Researcher: The target is the transcription regulator AsnC/Lrp ligand binding domain-containing protein.

Target sequence: MPKSDQTSWVFANVKGGITRTISQLRKVNNVESVTPVTGRFDLIIKLRTNEPNKTFNIVEKIRKIKGIASTQTGISLQKISNAKKNESEDPIAFALVKVKGAFKNVLQKINTFPNFVEAHVIPGEFDIFAAFHGYSPEELLETSVEKLGSINGVTAMETLVAWTPTSPY

Starting binder: MEFRFRGWEVTLRFRVGPNGNGRFSIRFEPIDDDDDDDSESLQEVVKHLKELFSLAKQFYEKE

A model of the two together, with the target as the first chain:
Amino acid sequence: MPKSDQTSWVFANVKGGITRTISQLRKVNNVESVTPVTGRFDLIIKLRTNEPNKTFNIVEKIRKIKGIASTQTGISLQKISNAKKNESEDPIAFALVKVKGAFKNVLQKINTFPNFVEAHVIPGEFDIFAAFHGYSPEELLETSVEKLGSINGVTAMETLVAWTPTSPY
Amino acid sequence: MEFRFRGWEVTLRFRVGPNGNGRFSIRFEPIDDDDDDDSESLQEVVKHLKELFSLAKQFYEKE
Repeated sequence: MPKSDQTSWVFANVKGGITRTISQLRKVNNVESVTPVTGRFDLIIKLRTNEPNKTFNIVEKIRKIKGIASTQTGISLQKISNAKKNESEDPIAFALVKVKGAFKNVLQKINTFPNFVEAHVIPGEFDIFAAFHGYSPEELLETSVEKLGSINGVTAMETLVAWTPTSPY
Repeated sequence: MEFRFRGWEVTLRFRVGPNGNGRFSIRFEPIDDDDDDDSESLQEVVKHLKELFSLAKQFYEKE
């Protein structure tokens, strides 16, 4: 590990009250953020730990919360981030990206996009988990088709949008 | 719903989850070898997404 800390992402579906579930999740140690999304998952949970074996224990605590129906956990094996964009409160959309070929080239291309927030290599059904600002219909299409879709090796994308009912869209 | 946009097959799905909230999924897969003369315009696709967001608002549960 190049650092003492580890980032992990827990993708969760909820069977009970989502607001109460979020409140309980935020009380769990090492949960850095909980973001409600729409897509194949209900919640995106970011974990930050200083010991790799703590992730298992944190996930077990999360799974015991009554409103949690299921979880999938991805440990970030490699990441890039845009410090300026991580400080913004602008709208967030996440993308699950499938890649054929080298992950590093895809990360480098993602790093050139002005709305880029962070991206992580997470082995599993998808290869890269990325966050971008903007989820207007135009912004989602630009990020997906014009930006991510222009990268050689990207073979599928699925969005997880932090959309709310108060969105003007 | 499935349609084509600028070399991509776009799949929109909507369903109501177990907690009563609307869920939508937006997925993009490339069209490998096809003529995609039936691709939708930007305006048509934006309309589809706006309708999807509007549908989701109808099923949003507050607690």

Modeller: Every structure and outcome here is computed, and none rests on a binding measurement.

Researcher: The first variant changes the binder's arginine 23 to lysine, phenylalanine 24 to leucine, phenylalanine 53 to methionine and tyrosine 60 to isoleucine. On the target, Phe24 touches Thr38, Val161 and Trp163, and Phe53 touches Pro137, Trp163 and Tyr169. How does it fare?

Modeller: It ranks worse than the start, which remains the baseline. Binder Leu24 keeps its backbone hydrogen bonds but loses the ring's packing, probably a costly loss.

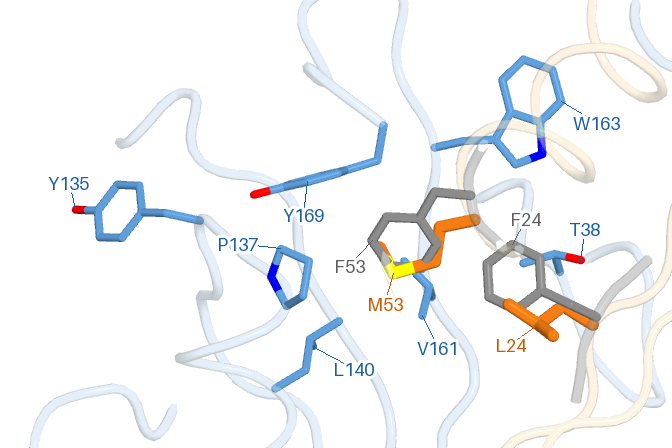
Phenylalanine 53 to methionine and phenylalanine 24 to leucine, with old side chains gray, new ones orange and target residues, including Val161 and Trp163, blue. The close-ups each come from a single predicted structure, whose polar contacts are dashed; some don't hold up in repeat predictions, and the text doesn't count them.

Researcher: What about arginine 6 to leucine, asparagine 19 to aspartate, arginine 23 to glutamine and lysine 57 to methionine? The arginines pair with target Glu146 and Asp42.

Modeller: That scores far below the baseline, with no reliable binding mode. Removing two salt bridges together may contribute.

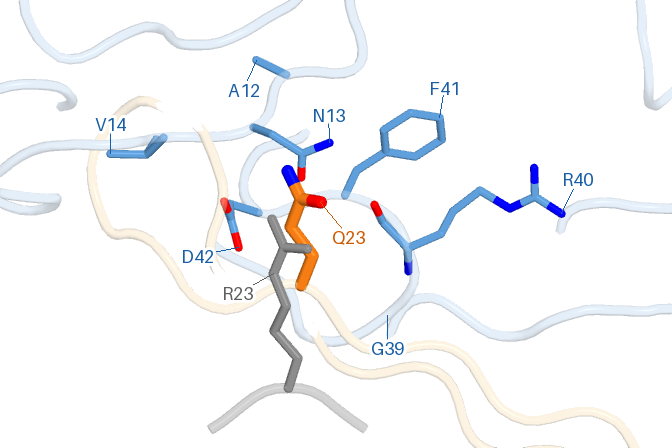
Arginine 23 to glutamine, overlaid on the earlier pose near target Asn13 and Asp42.

Researcher: Take phenylalanine 5 to leucine, proline 18 to leucine, phenylalanine 53 to leucine and tyrosine 60 to glutamate. Binder Phe5 rests on target Leu141 and Val145.

Modeller: The variant ranks far worse. Of the target residues the two phenylalanines covered, the leucines keep only Val145 and Pro137, suggesting too little hydrophobic surface is buried.

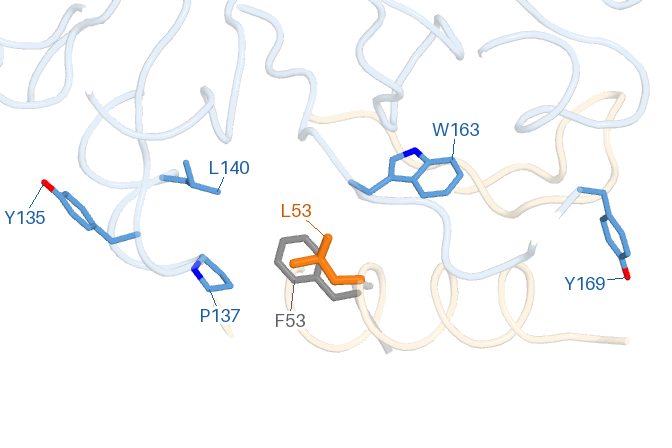
Phenylalanine 53 to leucine, beside target Pro137, Trp163 and Tyr169.

Researcher: And arginine 23 to tyrosine, phenylalanine 24 to glutamine, isoleucine 26 to glutamate and glutamate 63 to methionine? Ile26, in the binder's third strand, pairs backbones with target Thr159.

Modeller: Far below the baseline, and the placement is uncertain. Polar side chains at 24 and 26 probably suit this largely nonpolar surface poorly.

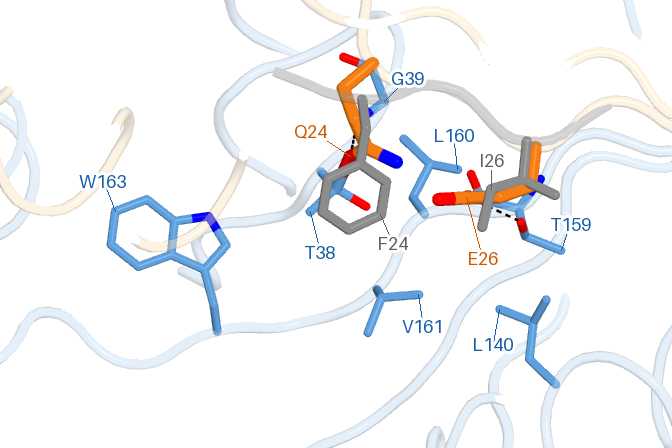
Phenylalanine 24 to glutamine and isoleucine 26 to glutamate, near target Thr159 and Val161.

Researcher: Next come leucine 49 to phenylalanine, alanine 56 to serine, tyrosine 60 to phenylalanine and glutamate 63 to arginine. Leu49, on the binder's helix, meets target Pro137 and Leu141.

Modeller: This ranks worse. Binder Phe49 adds target Leu140, but positions 24, 53 and 56 lose target Trp163. The larger ring may displace its neighbours.

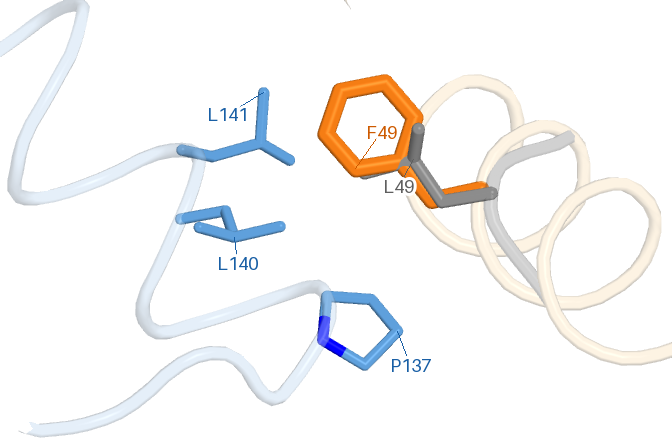
Leucine 49 to phenylalanine, by target Pro137, Leu140 and Leu141.

Researcher: Consider phenylalanine 5 to tyrosine, phenylalanine 28 to tyrosine, leucine 42 to arginine and lysine 57 to alanine. Both rings lie against the target helix around Val145, Leu42 grazes its Leu141, and Lys57 touches its Trp163 and Pro165.

Modeller: It ranks better and becomes the baseline. The binder's Tyr5 and Tyr28 hydrogen-bond to target Glu146 and Ser144, and its Arg42 forms a salt bridge with Glu146. The tyrosines plausibly satisfy polar groups while retaining ring packing, though no replacement is tested alone.

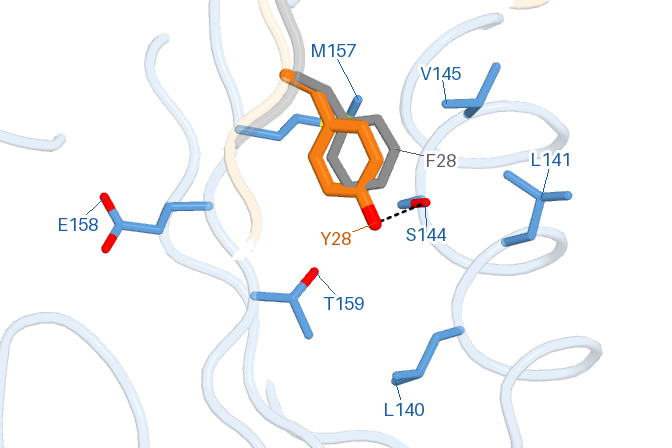
Phenylalanine 28 to tyrosine, near target Ser144, Val145 and Met157.

Researcher: How about arginine 6 to leucine, arginine 23 to threonine, phenylalanine 24 to tyrosine and leucine 49 to alanine? Binder Phe24 still covers target Val161, and Leu49 touches target Pro137.

Modeller: It scores far below the new baseline and finds no dependable pose. A hydroxyl may not fit at 24, or alanine may leave a gap at 49.

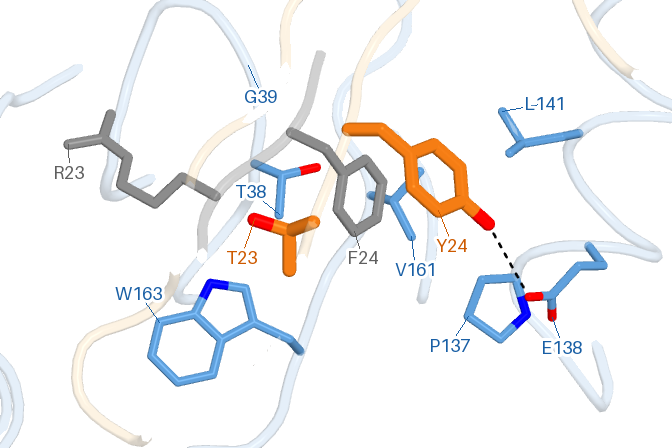
Phenylalanine 24 to tyrosine and arginine 23 to threonine, near target Thr38, Gly39 and Val161.

Researcher: Then arginine 6 to asparagine, glycine 22 to isoleucine, phenylalanine 24 to asparagine and alanine 57 to phenylalanine? Binder Gly22 only brushes target Thr38, which Phe24 contacts closely.

Modeller: The result ranks far worse. Binder Asn24 retains just the backbone bond to target Gly39. Packing between binder Phe57 and target Trp163 apparently cannot compensate.

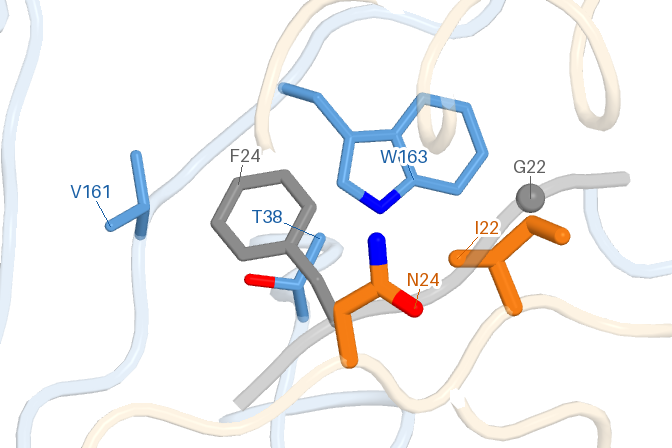
Phenylalanine 24 to asparagine and glycine 22 to isoleucine, by target Thr38, Val161 and Trp163.

Researcher: Suppose we make phenylalanine 24 to isoleucine, isoleucine 26 to alanine, arginine 27 to isoleucine and valine 46 to isoleucine. Binder positions 24 and 26 pair with target Gly39 and Thr159, and Val46 touches target Glu138.

Modeller: That lands far below the baseline. Both backbone pairings survive and binder Ile46 gains contacts, but position 24 loses its packing. Hydrophobicity alone seems insufficient there.

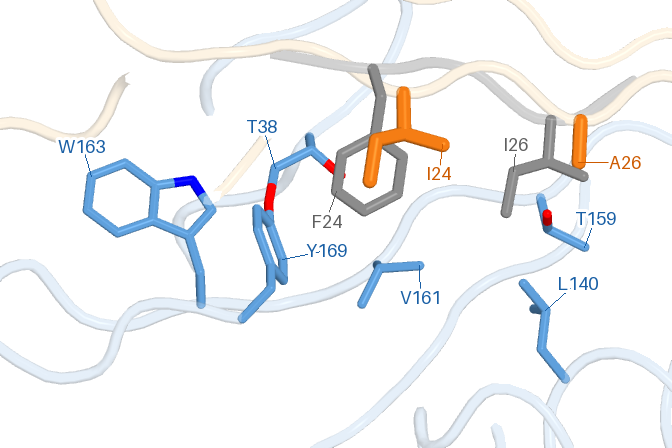
Phenylalanine 24 to isoleucine and isoleucine 26 to alanine, near target Thr159 and Val161.

Researcher: What of asparagine 21 to arginine, aspartate 38 to glycine, phenylalanine 53 to methionine and alanine 56 to histidine? The first two make no lasting contact; Phe53 touches target Pro137 and Leu140, and Ala56 target Trp163.

Modeller: This one ranks better, and all four carry forward. Binder Arg21 forms a salt bridge with target Asp42, and binder His56 packs against target Trp163 and hydrogen-bonds to Tyr169. These additions may explain the gain; methionine 53 also appeared in a losing variant.

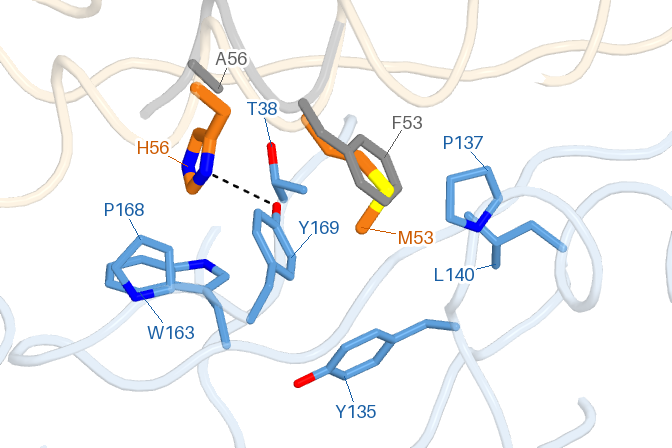
Phenylalanine 53 to methionine and alanine 56 to histidine, near target Pro137, Trp163 and Tyr169.

Researcher: Now arginine 23 to lysine, arginine 27 to lysine, tyrosine 28 to alanine and lysine 50 to leucine. Arg27 and Lys50 pair with target Glu158 and Glu138, and Tyr28 bonds to target Ser144.

Modeller: It scores below the baseline. Both salt bridges disappear, and binder Ala28 no longer reaches target Ser144 or Val145. Any of these losses could matter.

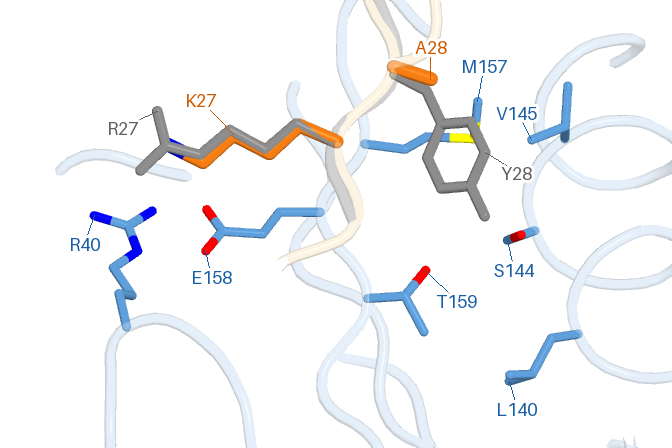
Tyrosine 28 to alanine and arginine 27 to lysine, near target Ser144, Val145 and Glu158.

Researcher: And asparagine 19 to tyrosine, serine 25 to phenylalanine, glutamate 29 to tyrosine and aspartate 33 to proline? The old residues at most skim the target.

Modeller: The variant ranks better and takes over as baseline. Binder Tyr19 lies against target Lys15, binder Phe25 against target Gly39 and Arg40, and binder Tyr29 against target Ala156. The rings likely widen the interface by covering backbone and the nonpolar parts of side chains.

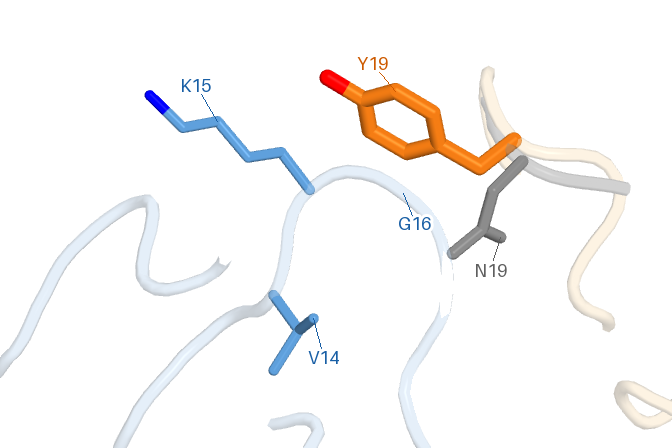
Asparagine 19 to tyrosine, beside target Val14, Lys15 and Gly16.

Researcher: Take tyrosine 5 to arginine, arginine 23 to asparagine, leucine 49 to isoleucine and glutamate 61 to lysine. Tyr5 contacts target Leu141, Val145 and Glu146, while Arg23 bonds to target Asn13 and Asp42.

Modeller: It ranks far worse, without a trustworthy pose. Putting a charge in place of the ring on that hydrophobic patch is one possible cause.

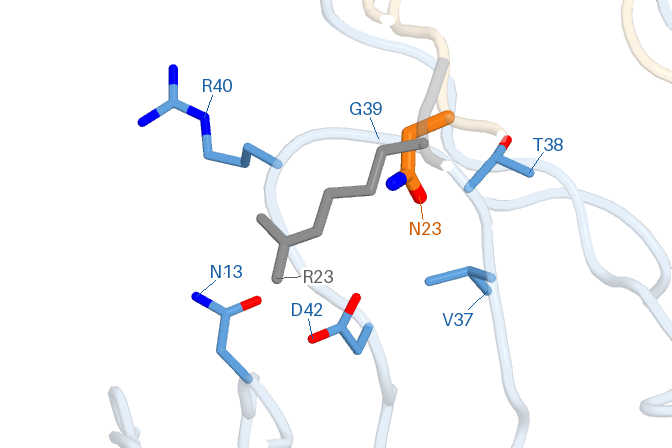
Arginine 23 to asparagine, near target Asn13, Gly39 and Asp42.

Researcher: What about tyrosine 5 to methionine, tyrosine 28 to histidine, methionine 53 to tyrosine and glutamate 61 to methionine? Both tyrosines cover target Val145, and Met53 touches target Tyr135, Pro137 and Leu140.

Modeller: The score is far below the baseline's, and no clear placement emerges. Losing both tyrosines probably loosens the fit against the target helix.

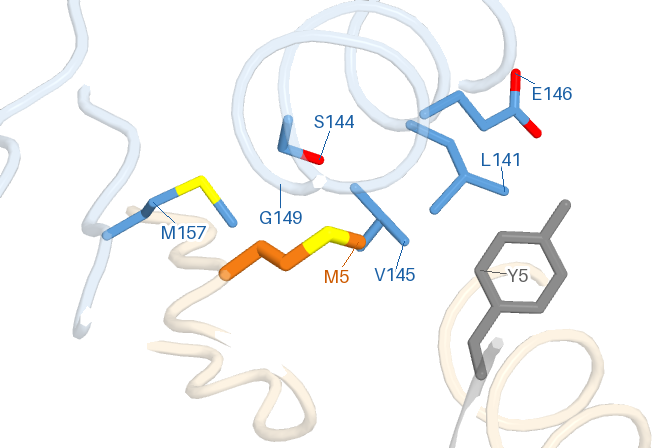
Tyrosine 5 to methionine, overlaid on the earlier pose near target Leu141, Val145 and Glu146.

Researcher: Consider glycine 22 to proline, arginine 23 to asparagine, tyrosine 60 to methionine and lysine 62 to glutamine. Arg23 still pairs with target Asp42, and Tyr60 touches target Trp163.

Modeller: It scores above the baseline and replaces it. Binder Asn23 packs against target Thr38 and hydrogen-bonds to the Gly39 backbone. Binder Arg21 holds target Asp42 and now also reaches Ile18 and Trp163, which may make the second arginine dispensable. Since asparagine 23 also featured in a losing variant, its companions evidently matter.

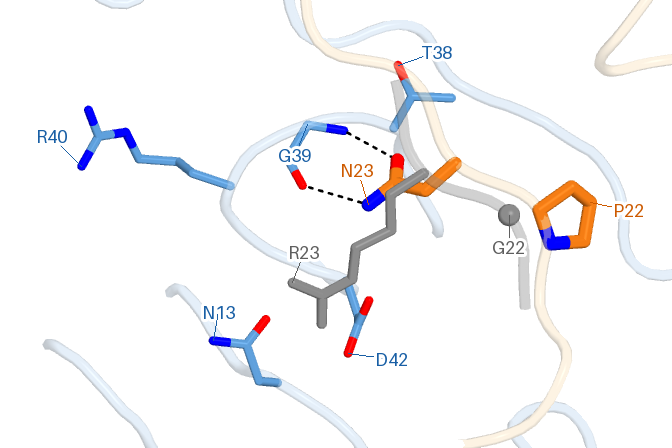
Arginine 23 to asparagine and glycine 22 to proline, near target Thr38, Gly39 and Asp42.

Researcher: Next are arginine 21 to glutamine, asparagine 23 to aspartate, isoleucine 26 to valine and lysine 50 to glutamine. Arg21 and Lys50 pair with target Asp42 and Glu138, and Ile26 rests on target Thr159.

Modeller: This ranks far worse. Both salt bridges and the Thr159 packing vanish, and binder Asp23 puts negative charge beside target Asp42, where repulsion is likely.

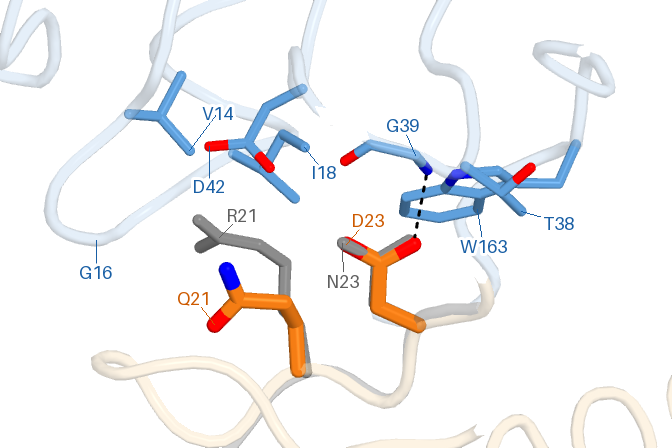
Arginine 21 to glutamine and asparagine 23 to aspartate, near target Ile18, Asp42 and Trp163.

Researcher: And tryptophan 8 to isoleucine, phenylalanine 25 to serine, isoleucine 26 to asparagine and lysine 50 to valine? Binder Trp8 spans target Val145, Gly149, Val154, Thr155 and Met157.

Modeller: It falls far below the baseline, with no convincing pose. Isoleucine presumably cannot cover tryptophan's broad patch, though the other replacements may share the blame.

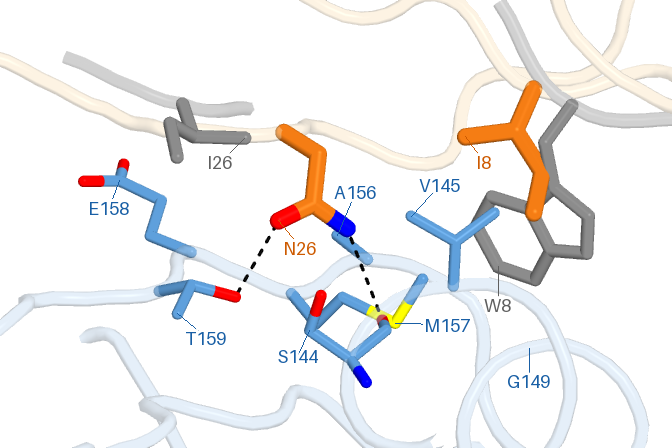
Tryptophan 8 to isoleucine and isoleucine 26 to asparagine, near target Val145, Met157 and Thr159.

Researcher: Which design is best overall?

Modeller: The variant that introduced proline 22. It ranks far better than the start, and its predicted interface is confident.

Final binder: MEFRYRGWEVTLRFRVGPYGRPNFFIRYYPIDPDDDDGSESRQEVVKHLKELMSLHAQFMEQE

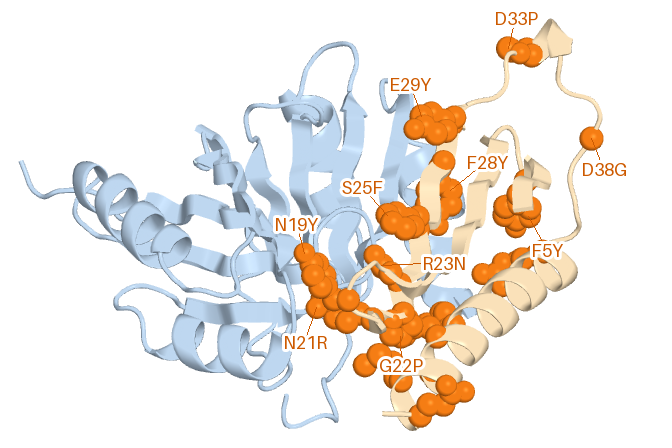
The final complex, with the target pale blue, the binder pale orange and side chains that differ from the start as orange spheres.

Researcher: What does this target want from a binder?

Modeller: Replacements came in groups, so individual roles are inferred. The predictions favor a strand whose positions 24, 26 and 28 pair with the target backbone at Gly39, Thr159 and Met157, carrying phenylalanine, isoleucine and tyrosine. Binder Tyr5, Trp8 and Tyr28 cover the patch around target Val145 and add hydrogen bonds, while rings at 19, 25 and 29 extend the edges.

Positive side chains at binder 21, 27, 42 and 50 meet target Asp42, Glu158, Glu146 and Glu138. On the binder's helix, Leu49 and Met53 cover target Pro137, and His56 and Met60 meet target Trp163.

The predictions argue against replacing Phe24, shrinking the rings at binder 5, 8 and 28, putting small or polar residues at 26, and leaving target Asp42 facing an acid with no positive partner.